# Antibody Fv design against TusC

The target is sulfurtransferase complex subunit TusC from Oceanospirillales.

Target sequence: MMSEQRILIIVRHPPIGSSWVREALEAALVGAALGQSISLLFMGEGVLALLPDQQTGPLGQKGTGAMIDVLPLYDIEQIHVDQESLERLGLRQEQLNCETRLASPVNLITQHDLVLNF

Starting heavy (HC) and light (LC) chains, each numbered sequentially: VH: QVHLVQSGSELKKPGASVKVSCKASGYTYKVSVFKWVRQAPGQGLEWMGWIIRNSGKPAYAQGFTGRFVFSLDTSVDTAFLEISSLKTEDTGIYYCATPRYDSDSSSYPRSNAFGVWGRGTLVTVSS VL: QSVLTQPPSASGTPGQSVNISCSGSSSLIASSLIYWYQQLPGTAPKLLIYRNSRRPSGVPDRFSGSKSDTSASLAISGLRSEDEADYYCATFDVSTNSDLFGGGTKLTVL

Predicted starting complex, target first:
């Protein structure tokens, strides 16, 4: 068994109108289930995936809220959010539907072996 | 080091209720997931479900979706299992468990292990 | 639905080796990490093997785990009388977000 890779998954796209958020979360859950070290960073419109009243749609986020809720089962405890992105959207960290840590995207990127953008 | 301290044994009659507690202590960060496991006398381990601290949302295994309720008091890092309308077949040992989360990577399971177990709470239901 | 199957019993004599199998569907086993738990009589289970083959601190190296696409195995070499216990394999089924235990294997050391 090789040493685990440190993988950063950046979620930039909104939860409604595409499957990007679902695909990002699926990659996170599968990577963690196979023993990889997974960190999540929500930035840009991706931070909207962390709001409590997400709506479902044809390509939307049906089940994405449920996927976020189970991240601790996969040892994904540190959910990072970009402060600049929150401010641009007029959001506060306490409005989010889970515990998050404010993070600098540049600092997180330098701390990981592989970065996947969604 | 993480410890899960469970409440003491219970002797109940059919139809009564019981509430088992599981207090997490002895660490620098909060337990994110509590898992519950039943072991009937002479039987194997049965996963009952989990509850997640952040959302407060439980999930139950098939067979545990009725009379079994998980809850949390996050102010004291304590999970609860409540069983209502007790039946004699509810007799068994009820364990709580959690993935281990500490800074010692050599002893830290990086996935969905039952890394830390409580000692179990014996619930006896007899007429 | 998903099932992990173990033999109900196993036996060996002190100093011998024994293997305890854990089988399931290829879709479950191939995509999952396997864990092993030891339950000594009258005690809570304890983690013995995690992530298919790793040992927590304090578990002797005579306990080892391995996995193929359809099964996992716990090997115990140099059997001792204190190894007499129940052994459970387990996994987390990502398709249902559910934990799953095998039925357990009672090991007798003769």
């Amino acid at each position: 068994m090789m040493s685990e890779q440190r993988i950063l998954i950046i979620v930039r796209h909104p939860p409604i109108g595409s499957s990007w958020v679902r695909e990002a979360l699926e990659a996170a859950l599968v990577g963690a289930a196979l023993g990889q070290s997974i960190s999540l960073l929500f930035m840009g419109e991706g931070v909207l995936a962390l709001l409590p009243d997400q709506q479902t749609g044809p390509l939307g986020q049906k089940g994405t809220g449920a996927m976020i809720d189970v991240l601790p089962l996969y040892d994904i405890e540190q959910i990072h959010v970009d402060q600049e992105s929150l401010e641009r959207l007029g959001l506060r960290q306490e409005q989010l539907n889970c515990e998050t840590r404010l993070a600098s995207p540049v600092n997180l990127i330098t701390q990981h072996d592989l970065v996947l953008n969604f | 080091q993480v410890h899960l301290v469970q409440s003491g044994s219970e002797l109940k009659k059919p139809g009564a209720s019981v509430k088992v507690s599981c207090k997490a202590s002895g660490y620098t960060y909060k337990v994110s997931v509590f898992k519950w496991v039943r072991q009937a006398p002479g039987q194997g381990l049965e996963w009952m479900g989990w509850i997640i601290r952040n959302s407060g949302k439980p999930a139950y295994a098939q067979g545990f979706t009725g009379r079994f309720v998980f809850s949390l008091d996050t102010s004291v890092d304590t999970a609860f299992l409540e069983i209502s309308s007790l039946k004699t077949e509810d007799t068994g040992i009820y364990y709580c468990a959690t993935p281990r989360y500490d800074s010692d990577s050599s002893s830290y399971p990086r996935s969905n292990a039952f890394g830390v177990w409580g000692r179990g709470t014996l619930v006896t239901v007899s007429s | 639905q998903s099932v992990l199957t173990q033999p109900p019993s196993a036996s060996g004599t002190p100093g011998q080796s024994v293997n305890i199998s854990c089988s399931g569907s290829s879709s479950l086993i191939a995509s999952s990490l396997i864990y092993w738990y030891q339950q000594l009589p009258g005690t809570a289970p304890k983690l013995l093997i995690y992530r298919n083959s790793r040992r927590p601190s304090g578990v002797p190296d005579r306990f080892s785990g391995s996995k193929s696409d359809t099964s996992a195995s716990l090997a115990i070499s140099g059997l001792r009388s204190e190894d007499e216990a129940d052994y459970y394999c387990a996994t987390f089924d990502v398709s249902t977000n559910s934990d799953l235990f095998g039925g357990g294997t009672k090991l007798t050391v003769l």

All structures and effects here are computed predictions, with no binding measured.

## Candidate 1

HC Ile52, in CDR-H2, rests against target Val70 and Leu73, while LC Ser31 grazes target Leu34. What follows from mutating HC isoleucine 52 to threonine and LC serine 31 to glycine?

Result: Predicted binding is reduced, and the starting design remains the baseline. The candidate has no reliable pose. Smaller, polar threonine may cover the hydrophobic patch poorly, though the glycine could also contribute.

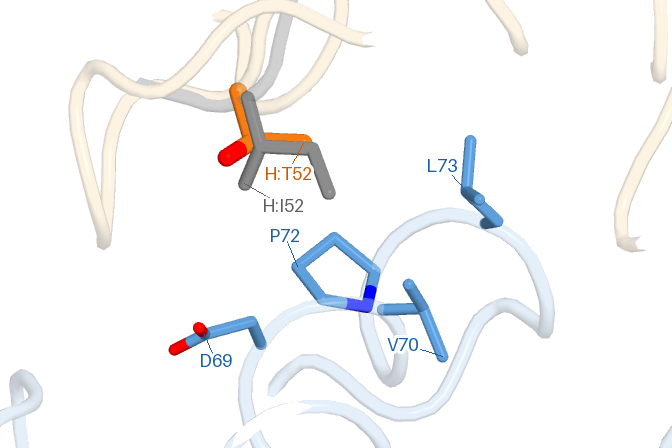
HC isoleucine 52 (gray) to threonine (orange), overlaid on the earlier pose, with target Asp69, Val70, Pro72 and Leu73 in blue. Only one of the repeated predictions is pictured each time, with dashes for its possible hydrogen bonds; the description keeps to bonds found in a majority of the models.

## Candidate 2

In CDR-H1, HC Ser32 hydrogen-bonds to target Glu77; in CDR-H3, HC Pro109 has no consistent contact. How does the design respond to HC serine 32 to aspartate with HC proline 109 to leucine?

Result: The modelled interaction gets weaker, so neither is kept. The complex is too uncertain to read contacts from, but aspartate would plausibly repel target Glu77, and losing proline could loosen the loop.

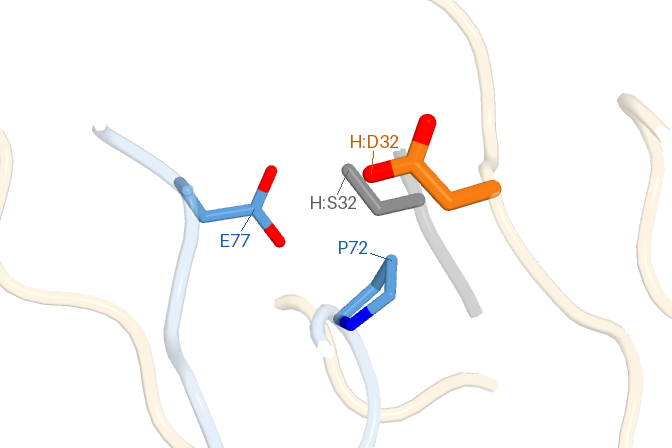
HC serine 32 to aspartate, with target Pro72 and Glu77.

## Candidate 3

HC Arg110 forms a salt bridge with target Glu4 and a hydrogen bond with target Ser37. HC Ser111 makes a backbone hydrogen bond with target Asp75, and HC Asn112 bonds to the backbone of target Leu73. What if HC arginine 110 goes to tyrosine, serine 111 to aspartate and asparagine 112 to aspartate?

Result: The trio is predicted to be deleterious and is dropped. No dependable pose emerges. Removing a positive charge and adding two negative ones probably suits this acidic surface badly.

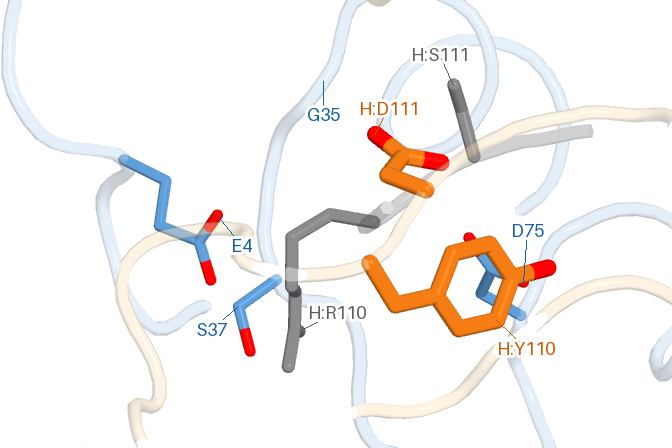
HC arginine 110 to tyrosine and serine 111 to aspartate, overlaid on the earlier pose, with target Glu4, Gly35, Ser37 and Asp75.

## Candidate 4

HC Ile52 covers target Val70 and Leu73, and HC Arg110 engages target Glu4 and Ser37. What is the effect of HC isoleucine 52 to methionine plus arginine 110 to alanine?

Result: The baseline stands, as predicted binding is reduced. The binder's placement is uncertain. Alanine cannot form the salt bridge, and flexible methionine may fit less snugly than isoleucine; either could be responsible.

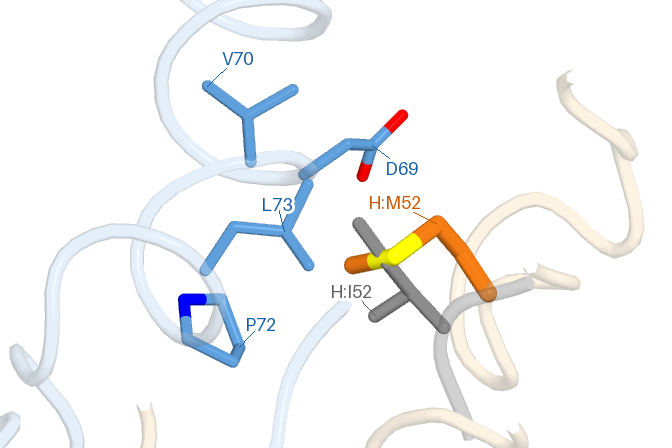
HC isoleucine 52 to methionine, with target Asp69, Val70, Pro72 and Leu73.

## Candidate 5

Near HC Ile52 and its hydrophobic patch, HC Ser55 lies against target Asp69. LC Arg54 has no regular partner. What comes of HC isoleucine 52 to phenylalanine, HC serine 55 to proline and LC arginine 54 to glycine?

Result: The modelled interaction gets weaker, and the set is discarded. Without a trustworthy pose, one can only suggest that the ring crowds the patch or proline distorts CDR-H2.

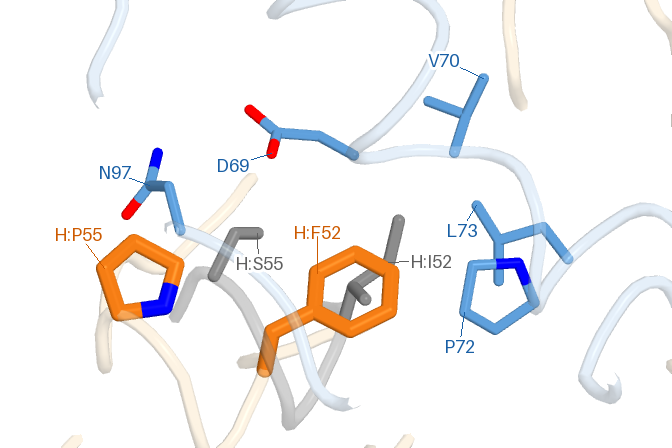
HC isoleucine 52 to phenylalanine and serine 55 to proline, with target Asp69, Val70, Pro72, Leu73 and Asn97.

## Candidate 6

HC Lys35 brushes target Leu73, and HC Ser111 has its backbone bond with target Asp75. How does HC lysine 35 to proline fare alongside serine 111 to threonine?

Result: This pair is predicted to be deleterious, leaving the baseline in place. No clear docking is found. Proline may disrupt the strand at the end of CDR-H1, so the milder threonine mutation cannot be judged separately.

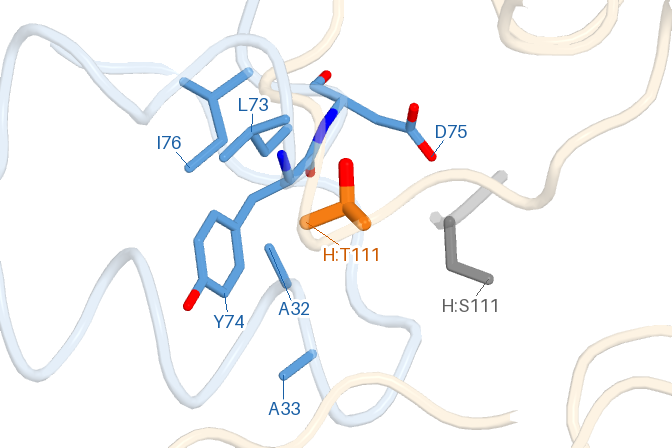
HC serine 111 to threonine, overlaid on the earlier pose, with target Ala32, Ala33 and Leu73 through Ile76.

## Candidate 7

LC Leu33, in CDR-L1, sits against target Ala33 and Gly35, and HC Ser111 bonds with target Asp75. What happens with HC serine 111 to glutamate and LC leucine 33 to glutamate?

Result: Predicted binding is reduced and both are set aside. The pose is unresolved. One carboxylate would likely approach target Asp75, while the other would meet a nonpolar spot.

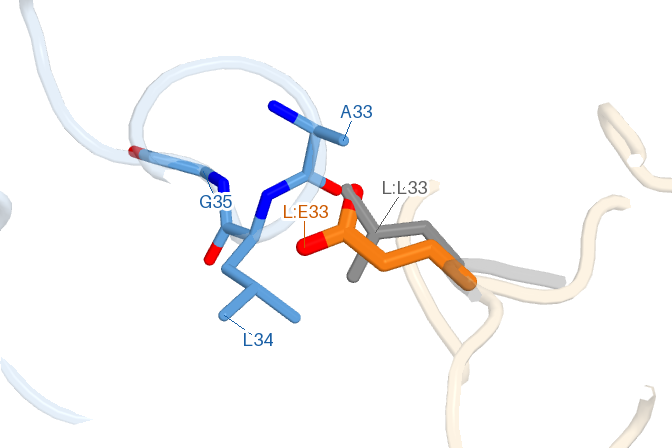
LC leucine 33 to glutamate, overlaid on the earlier pose, with target Ala33, Leu34 and Gly35.

## Candidate 8

HC Pro99, at the base of CDR-H3, makes no lasting contact. LC Asn97, in CDR-L3, hydrogen-bonds to target Tyr74. Where do HC proline 99 to serine and LC asparagine 97 to glutamine lead?

Result: The modelled interaction gets stronger, and this becomes the baseline. HC Ser99 hydrogen-bonds to target Glu77, and LC Gln97 preserves the bond to target Tyr74. HC Tyr29 also gains contact with target Arg101, and HC Asn54 with target Cys98. A new donor facing a carboxylate is a plausible benefit, though neither mutation is tested alone.

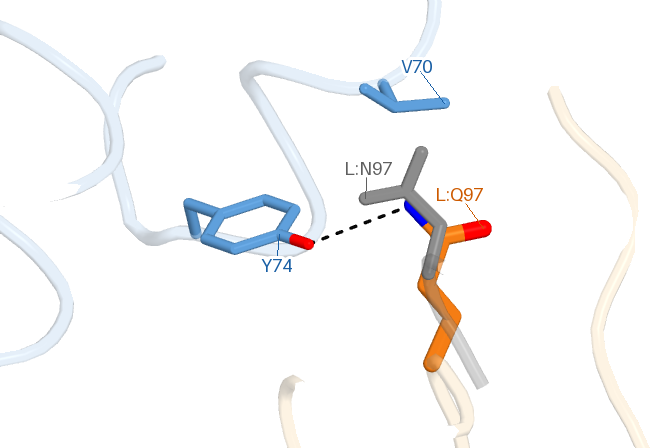
LC asparagine 97 to glutamine, with target Val70 and Tyr74.

## Candidate 9

In this baseline, HC Arg110 only skims target Ser37, Asp75, Glu77 and Gln78. HC Ala113 grazes target Asp75, and LC Leu33 lies on target Gly35. What do HC arginine 110 to phenylalanine, HC alanine 113 to valine and LC leucine 33 to threonine do?

Result: They are predicted to be deleterious and are not retained. The pose shifts, neither new HC residue holds a contact, and LC Thr33 just brushes target residues 33 to 35. LC Arg51 loses its bond to the target Gly35 backbone. Hydrophobic side chains may be a poor match for the acidic surface facing CDR-H3.

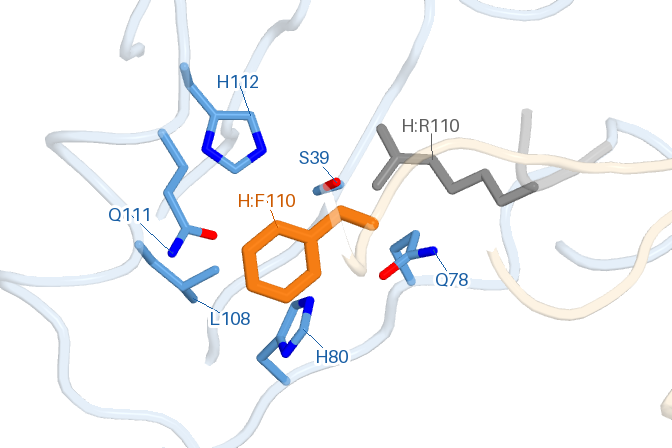
HC arginine 110 to phenylalanine, with the old binder overlaid on the new pose and target Ser39, Gln78, His80, Leu108, Gln111 and His112 drawn.

## Candidate 10

HC Ser99 hydrogen-bonds to target Glu77, and LC Tyr35 to target Asp75. What is expected from HC serine 99 to asparagine with LC tyrosine 35 to histidine?

Result: Predicted binding is essentially unchanged, and the baseline stays. HC Asn99 bonds to the target Pro72 backbone instead, while LC His35 has no steady partner. HC Arg53 gains a salt bridge to target Glu99, and HC Ile52 leaves target Asp69. Gains and losses may cancel.

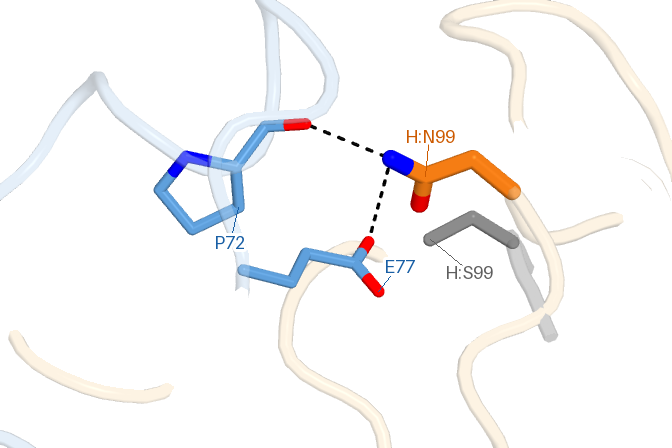
HC serine 99 to asparagine, with target Pro72 and Glu77.

## Candidate 11

HC Ser107 has no stable contact, and HC Ala113 lightly touches target Asp75. How do HC serine 107 to glycine and alanine 113 to serine play out?

Result: Predicted binding is greatly improved, giving a new baseline. HC Ser113 makes a backbone hydrogen bond with target Asp75, while HC Gly107 holds no contact. Target Arg6 gains a salt bridge from HC Asp104 and a hydrogen bond from HC Ser106. HC Ser32 bonds to target Glu77, though HC Tyr29 loses its bond to target Arg101. Glycine may let CDR-H3 bend toward target Arg6, but the mutations' shares are unknown.

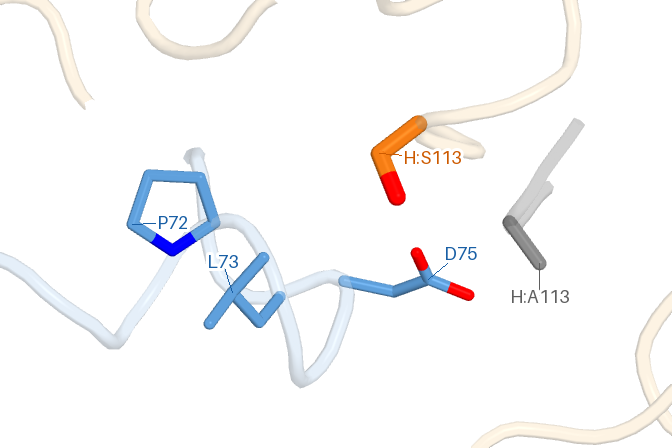
HC alanine 113 to serine, with target Pro72, Leu73 and Asp75.

## Candidate 12

HC Asn112 now just grazes target Asp75. LC Val94 rests on target Ala33 and Tyr74, and LC Ser98 has no regular contact. What about HC asparagine 112 to isoleucine, LC valine 94 to phenylalanine and LC serine 98 to arginine?

Result: The combination is predicted to be beneficial and takes over as the baseline. LC Phe94 keeps both contacts and adds target Ala32, suggesting fuller hydrophobic coverage. The other two new residues make little or no contact. HC Val33 gains target Leu73, HC Ser111 bonds to target Glu77 in place of Asp75, and LC Arg51 loses a bond to the target Gln36 backbone.

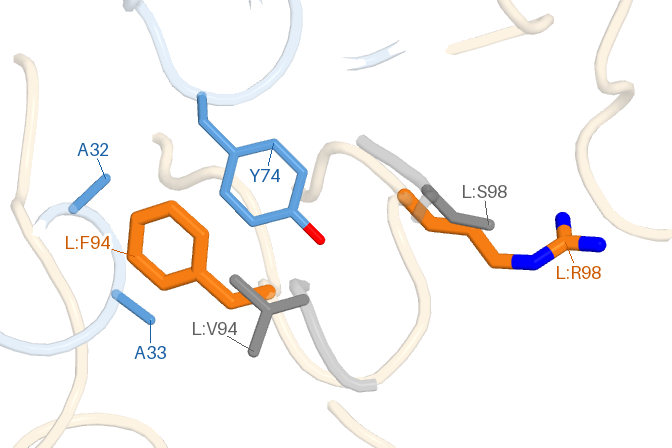
LC valine 94 to phenylalanine and serine 98 to arginine, with target Ala32, Ala33 and Tyr74.

## Candidate 13

HC Trp50 lies on target Leu73, and HC Ser113 holds target Asp75 through backbone and side-chain hydrogen bonds. What follows HC tryptophan 50 to valine with serine 113 to alanine?

Result: The pair is predicted to be neutral and is not adopted. HC Val50 still meets target Leu73, though HC Val33 no longer does, and HC Ala113 keeps the backbone bond. LC Arg51 gains a salt bridge to target Asp75, and HC Arg110 packs against target Glu4. Neither the large ring nor the hydroxyl appears essential here.

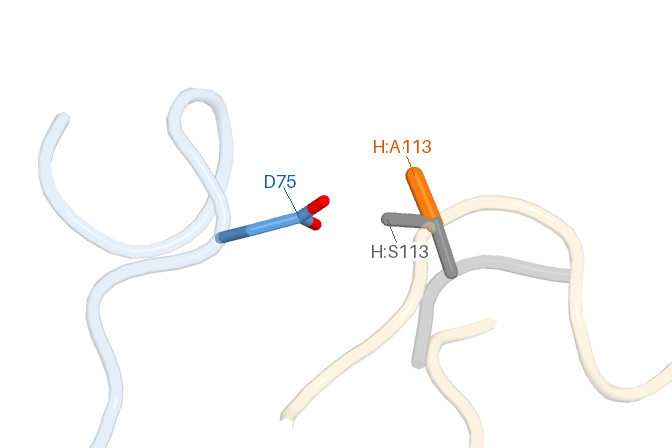
HC serine 113 to alanine, with target Asp75.

## Candidate 14

HC Tyr108 lies against target Arg6 and His112 and hydrogen-bonds to target Ser39 and His112. LC Arg51 pairs with target Glu4 and bonds to the target Gly35 backbone. What is the outcome of HC tyrosine 108 to asparagine and LC arginine 51 to serine?

Result: The modelled interaction gets weaker, so the baseline holds. HC Asn108 only brushes target Gln111, and LC Ser51 loses contact. Bonds from HC Asp104 to target Arg6 and from HC Arg110 to target Ser37 also vanish, despite some new packing elsewhere. Both replacements are probably too short to reach the former partners.

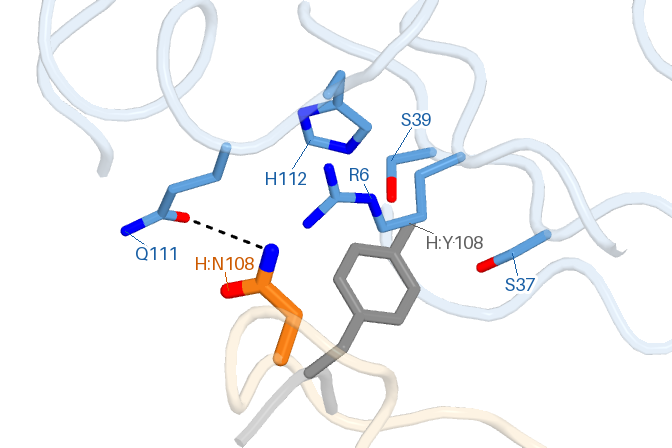
HC tyrosine 108 to asparagine, with target Arg6, Ser37, Ser39, Gln111 and His112.

## What the predictions favor

The best design is candidate 12, which also carries the mutations of candidates 8 and 11. Its modelled interface is confident, and predicted binding is far stronger than at the start.

Final sequences: VH: QVHLVQSGSELKKPGASVKVSCKASGYTYKVSVFKWVRQAPGQGLEWMGWIIRNSGKPAYAQGFTGRFVFSLDTSVDTAFLEISSLKTEDTGIYYCATSRYDSDSSGYPRSISFGVWGRGTLVTVSS VL: QSVLTQPPSASGTPGQSVNISCSGSSSLIASSLIYWYQQLPGTAPKLLIYRNSRRPSGVPDRFSGSKSDTSASLAISGLRSEDEADYYCATFDFSTQRDLFGGGTKLTVL

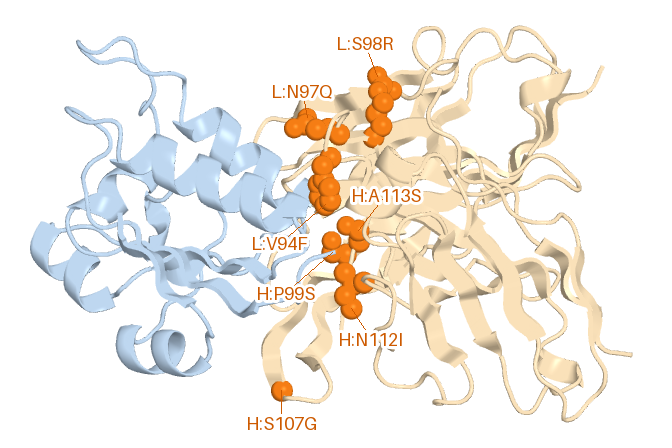
The final complex, with the target pale blue, the binder pale orange and mutated side chains as orange spheres.

The predictions favor hydrophobic cover for target Val70, Pro72, Leu73 and Tyr74, supplied by HC Val33, Trp50 and Ile52 and LC Phe92, with LC Phe94 extending it to target Ala32 and Ala33. Target Asp75 and Glu77 suit hydrogen-bond donors, such as HC serines 32, 99, 111 and 113 and LC Tyr35. Target Glu4 takes positive charge from HC Arg110 and LC Arg51 and Arg54. Target Arg6 is met by HC Asp104, Ser106 and Tyr108, with flexible HC Gly107 between the last two.

The predictions argue against acidic residues facing target Asp75 and Glu77, replacing HC Ile52, HC Arg110 or LC Leu33, and shortening HC Tyr108 and LC Arg51. Every candidate combines mutations, so these preferences remain inferences.